# Fitting a Helical Minibinder to TsaE

A surface that mixes exposed hydrophobic side chains with carboxylates poses a chemical problem: a binder must cover the greasy parts without stripping water from charges it cannot pair. The site considered here, on the bacterial tRNA threonylcarbamoyladenosine biosynthesis protein TsaE, was such a surface. All structures and binding outcomes below were predicted by computation, and none was measured.

Target sequence: MQPDGVTPDLVFDRVSTAALEGVTKTMLNQIGAYRVCVLQGEMGSGKTTLVKAFGKALGVVDTMASPTFSLVNEYATKSGDRIYHFDLYRLKSANEVFDIGAEEYLYSGKYCFVEWPEKILTLLPEEYAEIRITVEDEHHRTIEFLLHGRKEEKRV

Starting binder, 89 residues: MSWRDRLRELFRRSKEPIENAADVSVEDLIRIARRFYRDLYRLYKELAKEDNTDKKEVRRFYRELLKELLDIVEEILERLKRREEDEDV

Predicted starting complex, target first:
Amino acid sequence: MQPDGVTPDLVFDRVSTAALEGVTKTMLNQIGAYRVCVLQGEMGSGKTTLVKAFGKALGVVDTMASPTFSLVNEYATKSGDRIYHFDLYRLKSANEVFDIGAEEYLYSGKYCFVEWPEKILTLLPEEYAEIRITVEDEHHRTIEFLLHGRKEEKRV
Amino acid sequence: MSWRDRLRELFRRSKEPIENAADVSVEDLIRIARRFYRDLYRLYKELAKEDNTDKKEVRRFYRELLKELLDIVEEILERLKRREEDEDV
């Protein structure tokens, strides 16, 4: 997905599960007004674990799990807001995500965490974050964070 | 101009560049599509807020247009991906 030569906005080397709380808070501090976050990584790389860490940092009150039959789960936060978790591993076409009204989630202005985004790249908003997880060893990952579609600042 | 006419006009303006995109890259098509989807969504939300507007009917028509645009974009995207694969041989 990411073109060659693009420098990530943040790189976290050798991240363990214990470090995830700090790593997610740092990414949320950098994320600004961005809300849609796509997660790239091989099966078993820790994408769902990272989404749960984001949920915890954002104050999700419910137990989080990957969607079983639906493509998206919705979770309430302590503040009364909502976040959405898409797992598109089984997606056959963009039409399936359209059928569930994905535009209402993706354009809502709420946090959306999207695993396996490859078949819906055109449906993503112009501004989104990309998180790439690379397995280093059994207990460590490299996590790269990149903001796409940055708006130029407008001067008054 | 009716709300249907406004959505239809934006759809028409969005569709033309995509259908004429013989020379765009996959990345360019994706960027163009995202912009048009955003514009359609924004207009739909504006229209849904207007007094004396049937919000359910606005949403239904918006989604019909979005579906059509999505189908066009995905078909062209598939063709462009095959072309790029052939060039990478």
């Amino acid at each position: 997905m990411q073109p060659d030569g693009v420098t990530p906005d943040l790189v976290f080397d050798r991240v363990s599960t214990a470090a995830l709380e700090g790593v997610t808070k740092t990414m949320l501090n950098q994320i600004g007004a961005y809300r849609v976050c796509v997660l790239q990584g091989e099966m078993g790389s820790g994408k769902t674990t990272l989404v749960k860490a984001f949920g915890k940092a954002l104050g999700v009150v419910d137990t989080m799990a990957s969607p079983t039959f639906s493509l998206v789960n919705e979770y309430a936060t302590k503040s009364g807001d909502r976040i959405y978790h898409f797992d598109l591993y089984r997606l056959k076409s963009a039409n399936e995500v359209f059928d569930i009204g994905a535009e209402e989630y993706l354009y809502s202005g709420k946090y959306c965490f999207v695993e396996w985004p490859e078949k819906i790249l055109t449906l993503l908003p112009e501004e989104y974050a990309e998180i790439r997880i690379t397995v280093e060893d059994e207990h460590h990952r490299t996590i790269e964070f990149l903001l796409h579609g940055r708006k130029e600042e407008k001067r008054v | 101009m009716s709300w249907r006419d406004r959505l239809r006009e934006l759809f028409r303006r969005s569709k033309e560049p995509i259908e004429n995109a013989a020379d765009v890259s996959v990345e360019d098509l994706i960027r163009i599509a995202r912009r048009f989807y955003r514009d359609l969504y924004r207009l739909y939300k504006e229209l849904a807020k207007e007094d004396n507007t049937d919000k359910k009917e606005v949403r239904r028509f918006y989604r019909e247009l979005l579906k059509e645009l999505l189908d066009i974009v995905e078909e062209i995207l598939e063709r462009l991906k095959r072309r790029e694969e052939d060039e990478d041989v």

The binder faced TsaE with its second and third helices. The site included the target's helical Phe98, Tyr107, Thr122 and Leu123, along with the acidic Glu103, Glu104 and, in a loop, Glu126. Every residue named below with a number under 90 belongs to the binder, and every higher one to the target. Each variant was built on and compared with the baseline, the best design up to that point.

1. R34Q+L66M+L70F altered both helices. Arg34, in helix 2, had hydrogen-bonded to the Leu121 backbone and lay against Thr122, Leu124, Glu126 and Tyr128. In helix 3, Leu66 had touched Phe98 and Glu103, and Leu70 had touched Ala94 and Leu123. The variant scored far above the start and became the baseline. Gln34 kept the backbone bond and traded Tyr128 for Pro125, Met66 kept the leucine's partners, and Phe70 added Asn95 and Phe98. Tyr62 also gained a hydrogen bond to Glu103. The ring may have covered the hydrophobic patch more fully, but no single replacement could be credited.

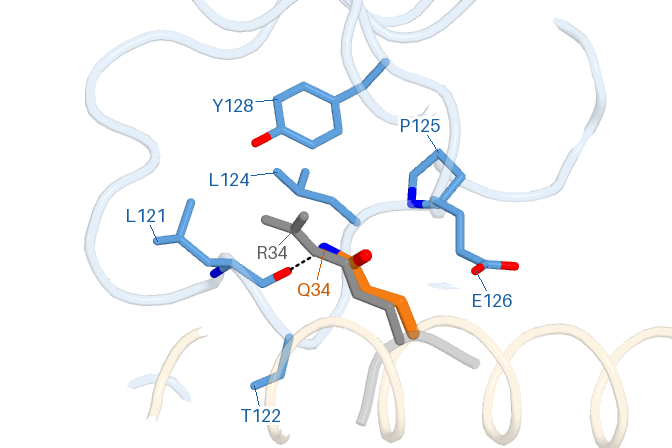
R34Q beside target Leu121, Thr122, Leu124, Pro125, Glu126 and Tyr128, with the old side chain gray, the new one orange and the target's residues blue. The close-ups each come from a single predicted structure, whose polar contacts are dashed; the text follows the consensus of the predictions, so the two can differ.

2. Q34Y+Y37D+M66W replaced the glutamine bonded to Leu121, the helix 2 tyrosine resting on Tyr107, Thr122 and Leu123, and the methionine next to Phe98. Predicted binding was much weaker, and no reliable pose emerged. Crowding by the larger rings or a carboxylate near an acidic surface could each have been responsible.

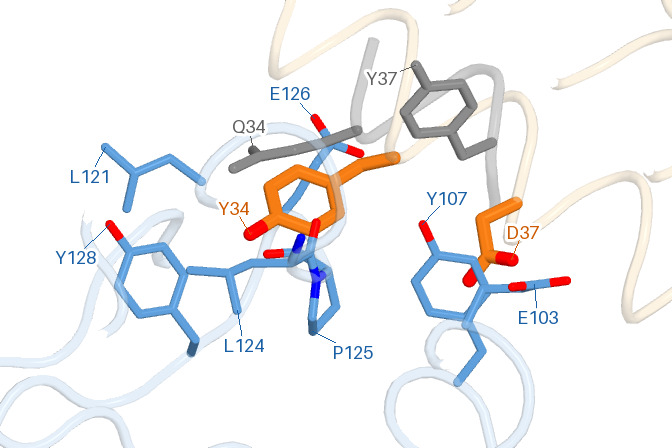
Q34Y and Y37D overlaid on the baseline pose, near target Tyr107, Leu121, Leu124 and Glu126.

3. I30V+Y41H+M66Q changed Ile30, which touched Leu121 and Thr122; Tyr41, which lay against Glu104 and Tyr107; and Met66, beside Phe98 and Glu103. This variant scored below the baseline. His41 and Gln66 hydrogen-bonded to Glu104 and Glu103 respectively, but Val30 no longer reached Leu121, and the salt bridge from Arg59 to Glu104 disappeared. The new polar bonds apparently did not repay the losses.

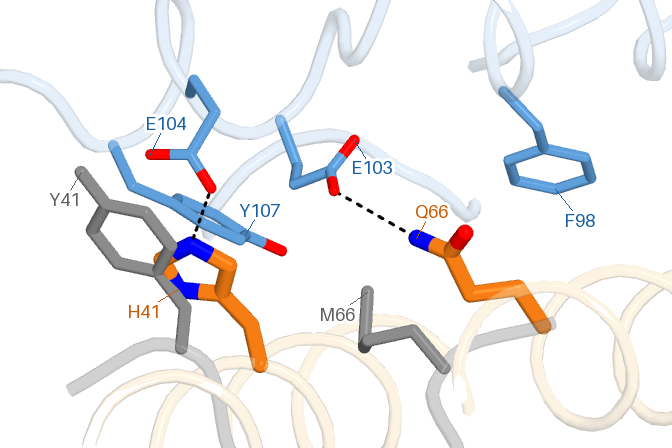
Y41H and M66Q with target Phe98, Glu103, Glu104 and Tyr107.

4. Y62N shortened a helix 3 residue that both leaned on Glu103 and hydrogen-bonded to it. The design fell far below the baseline and could not be placed with confidence. Asparagine can donate a hydrogen bond, but it probably lacked the tyrosine's reach and broad face.

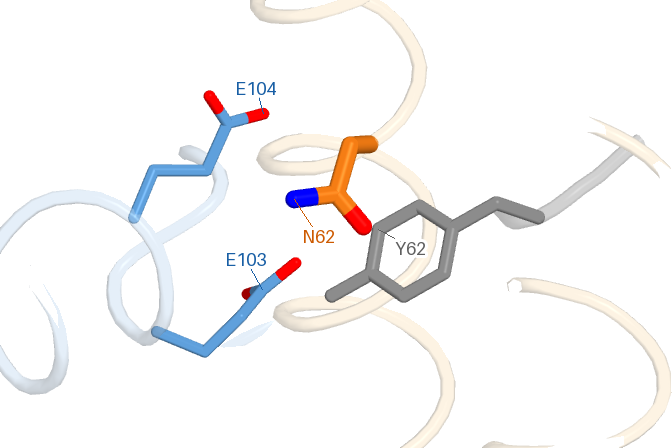
Y62N overlaid on the baseline pose, near target Glu103 and Glu104.

5. R31M+R35K+R59L exchanged three arginines. Arg31 had only grazed Glu126, whereas Arg35 formed a salt bridge with it and Arg59 formed one with Glu104. Much weaker binding was predicted. Met31 and Lys35 scarcely met Glu126, Leu59 had no lasting contact, and Phe70 slipped off Leu123. Losing both ion pairs was a plausible cause, despite a new one between Lys67 and Asp99.

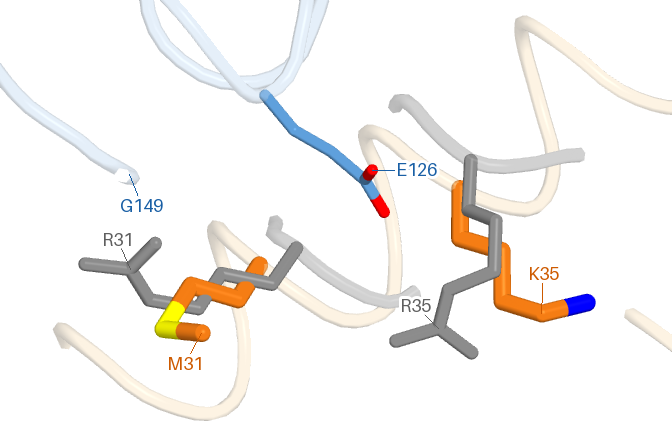
R35K and R31M near target Glu126 and Gly149.

6. R38S+R59N+D71L removed the salt bridges from Arg38 to Glu126 and from Arg59 to Glu104, along with an aspartate that brushed Asn95. The result scored below the baseline. Ser38 touched Tyr107, while Asn59 and Leu71 made no steady contact. Lys45 paired with Glu104, but this seemingly did not offset the combined changes.

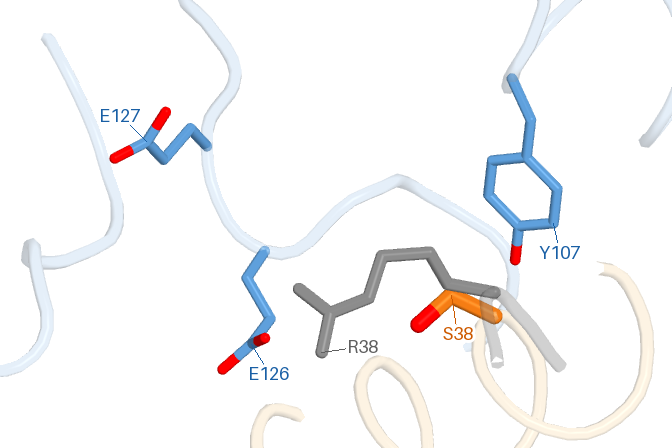
R38S with target Tyr107, Glu126 and Glu127.

7. Q34L put a hydrocarbon in place of the amide that bonded to the Leu121 backbone and lay along Thr122, Leu124, Pro125 and Glu126. Predicted binding weakened sharply, leaving no dependable pose. Arginine and glutamine had both donated a hydrogen bond here, which leucine cannot do, so that bond was probably important.

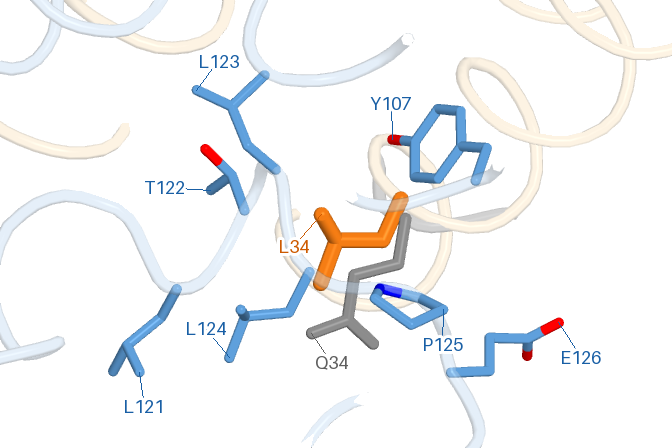
Q34L overlaid on the baseline pose, beside the target stretch from Leu121 to Glu126.

8. Y41N replaced the helix 2 ring that lay against Glu104 and Tyr107. The variant scored far below the baseline, with no trustworthy placement on the target. Histidine had at least preserved a pose in variant 3, suggesting that this position needed a ring large enough to reach Tyr107.

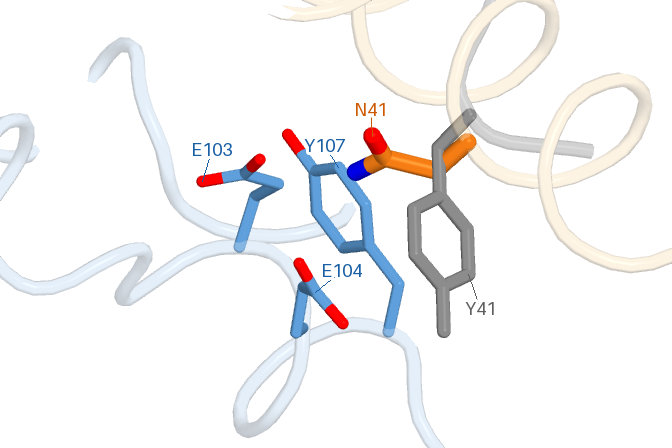
Y41N overlaid on the baseline pose, near target Glu103, Glu104 and Tyr107.

9. R35Y+R59Y+R63K changed the arginines paired with Glu126, Glu104 and Glu103, respectively. Arg63 had also touched Phe98 and hydrogen-bonded to its backbone. Binding was predicted to be weaker. Tyr35 rested on Glu126 and Tyr59 skimmed Glu104, neither forming an ion pair, while Lys63 kept its salt bridge but lost the backbone bond. Reduced charge pairing may have contributed, as in variants 5 and 6.

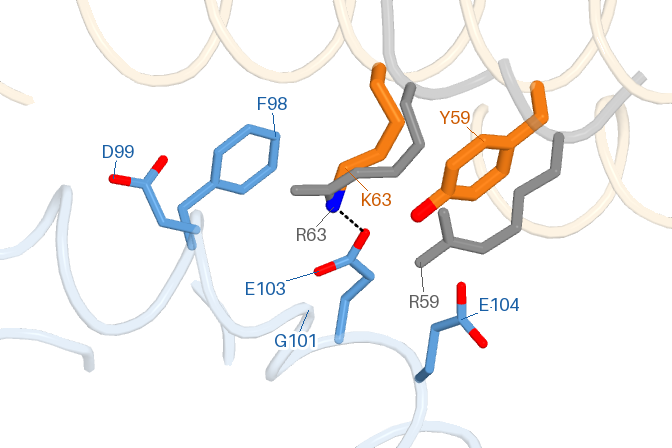
R63K and R59Y with target Phe98, Asp99, Glu103 and Glu104.

10. Y37S cut back the ring that spanned Tyr107, Thr122 and Leu123. It scored below the baseline. Ser37 found a hydrogen bond to the Thr122 backbone but gave up the ring's packing. Elsewhere Tyr44 and Lys45 engaged Glu104, while Arg59 and Tyr62 lost their bonds to the glutamates. A small polar group was apparently a poor substitute for that much contact surface.

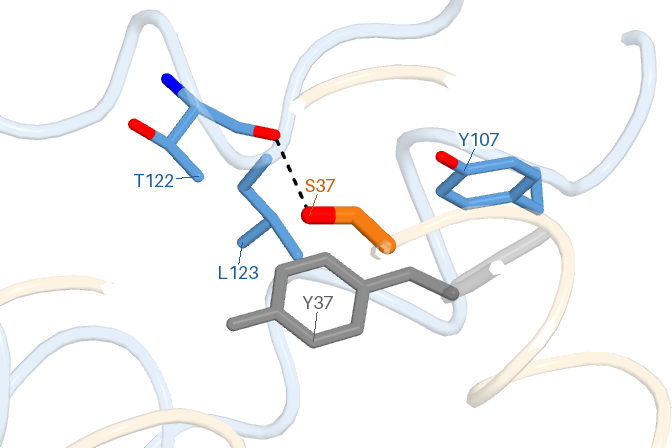
Y37S with target Tyr107, Thr122 and Leu123.

11. Y37R+F70M+D71A replaced the same tyrosine, the phenylalanine lying on Ala94, Asn95, Phe98 and Leu123, and the aspartate at the edge of Asn95. Predicted binding was far weaker. Met70 kept all of the phenylalanine's partners and Ala71 had none, while Arg37 retained only Leu123. Arg59 also lost Glu104, although Arg63 and Lys67 paired with Asp99. The contacts cast suspicion on position 37 without isolating it.

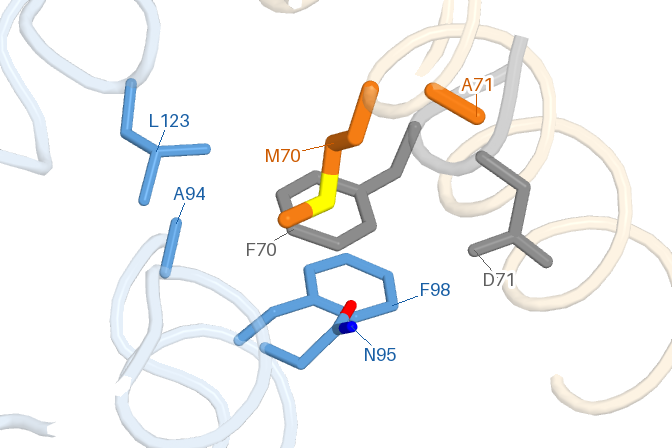
F70M and D71A with target Ala94, Asn95, Phe98 and Leu123.

12. R38Y exchanged a helix 2 arginine, salt-bridged to Glu126, for an aromatic residue. The variant scored above the baseline and took its place. Tyr38 settled against Tyr107, and Tyr44 gained a hydrogen bond to Glu104. Aromatic packing was probably worth more than this ion pair, perhaps because Arg35 still served Glu126. Serine had also touched Tyr107 in variant 6, but offered much less surface.

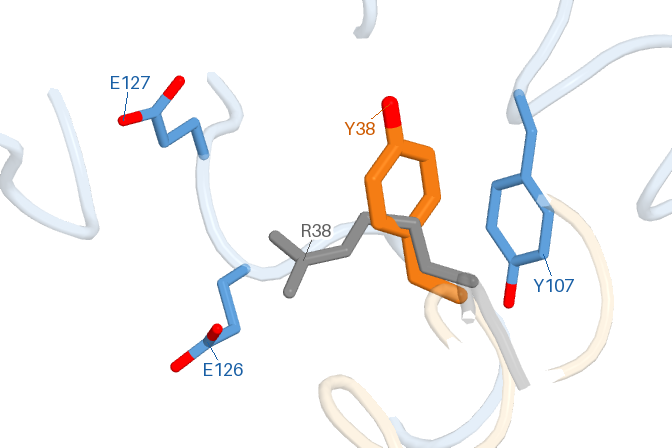
R38Y with target Tyr107, Glu126 and Glu127.

13. R31D+K45I+Y62H altered two residues in marginal contact, Arg31 with Glu126 and Lys45 with Glu104, as well as the tyrosine bonded to Glu103. The design scored far below the new baseline and had no convincing pose. This agreed with the sensitivity of position 62 in variant 4, although making the binder more negative beside an acidic site might also have hurt.

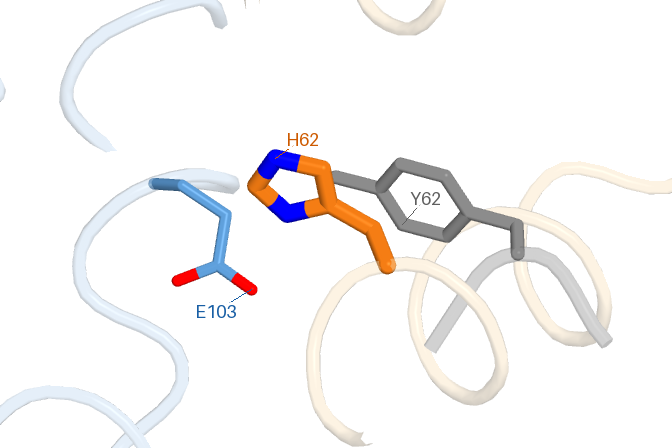
Y62H beside target Glu103.

14. Y37L offered an aliphatic side chain in place of the ring on Tyr107, Thr122 and Leu123. The prediction was for much weaker binding, with no well-defined pose. Hydrophobicity alone was evidently insufficient, and the tyrosine's shape or hydroxyl may have mattered. The contacts did not explain why serine had been less damaging.

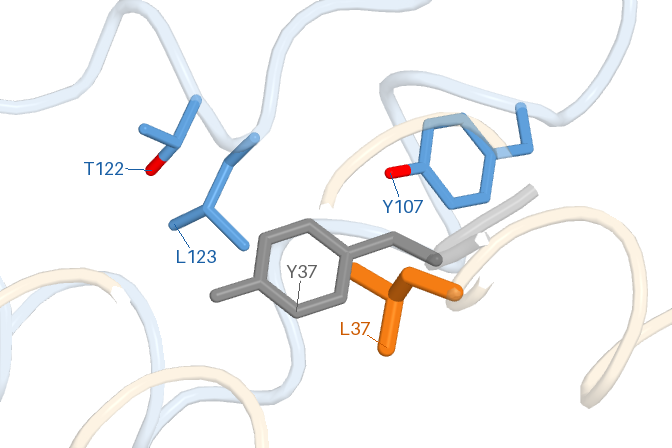
Y37L overlaid on the baseline pose, near target Tyr107, Thr122 and Leu123.

15. F70I put a branched side chain where the ring touched Ala94, Asn95, Phe98 and Leu123. Predicted binding was essentially unchanged, and the baseline kept Phe70. Ile70 touched only Phe98, and Tyr37 and Val73 each lost a contact. However, Lys67 paired with Asp99, Asp71 bonded to Asn95, and Glu74 reached Ala94. These gains may have compensated, and the ring itself appeared dispensable.

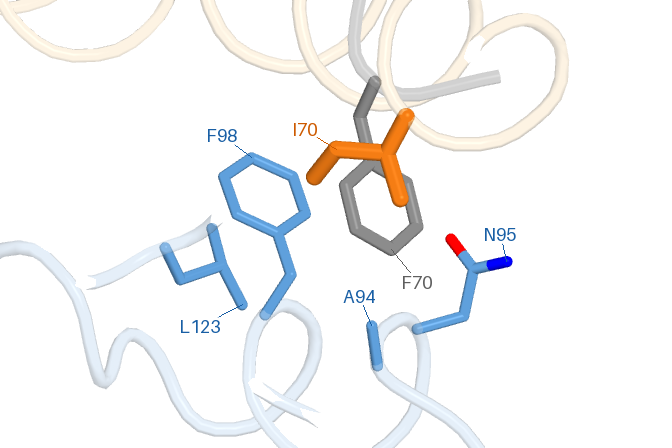
F70I with target Ala94, Asn95, Phe98 and Leu123.

16. E27P+E46K+E74N changed two helix 2 glutamates that had no steady target contact and one in helix 3 that hydrogen-bonded to Thr122. The variant scored below the baseline. Pro27 and Lys46 stayed clear of the target, and Asn74 merely grazed Ala94. Tyr37 lost Tyr107, while Tyr41 and Tyr44 lost their bonds to Glu104. The missing Thr122 bond or a disturbance of the helix by proline could have been the cause.

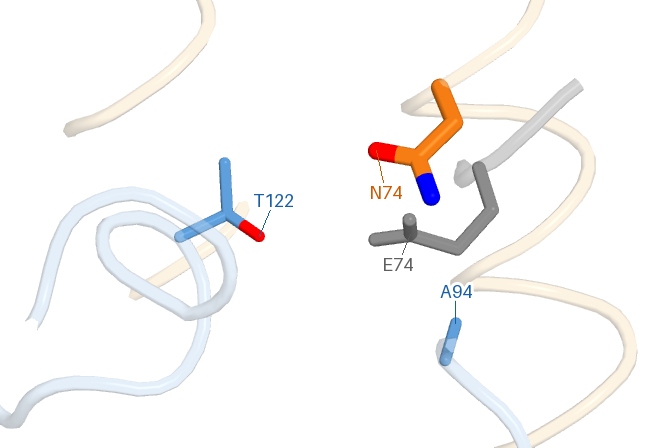
E74N with target Ala94 and Thr122.

The best design was variant 12, which carried R34Q+R38Y+L66M+L70F. It scored far above the start, and its interface was predicted with confidence.

Final binder: MSWRDRLRELFRRSKEPIENAADVSVEDLIRIAQRFYYDLYRLYKELAKEDNTDKKEVRRFYRELMKELFDIVEEILERLKRREEDEDV

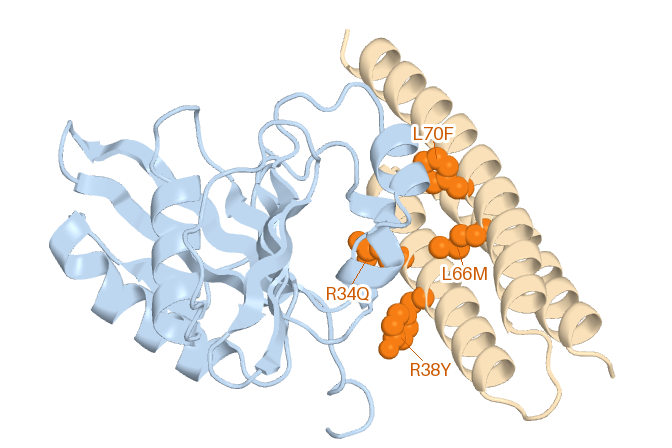
The final complex, with the target pale blue, the binder pale orange and the side chains that differ from the start shown as orange spheres.

For this target, the predictions favored tyrosines at binder positions 37, 38 and 41, gathered around Tyr107, and another at 62, bonded to Glu103. They also favored a hydrogen-bond donor such as glutamine at 34, facing the Leu121 backbone. Single replacements supported each of these preferences. Near Phe98, the best design had methionine at 66 and phenylalanine at 70, where isoleucine served about as well.

Less directly, grouped replacements supported keeping Arg35, Arg59 and Arg63 opposite Glu126, Glu104 and Glu103, and keeping Ile30 and Glu74 against Thr122. The changes to avoid were small or aliphatic substitutes for Tyr37, asparagine at 41 or 62, leucine at 34, and the removal of several salt bridges at once.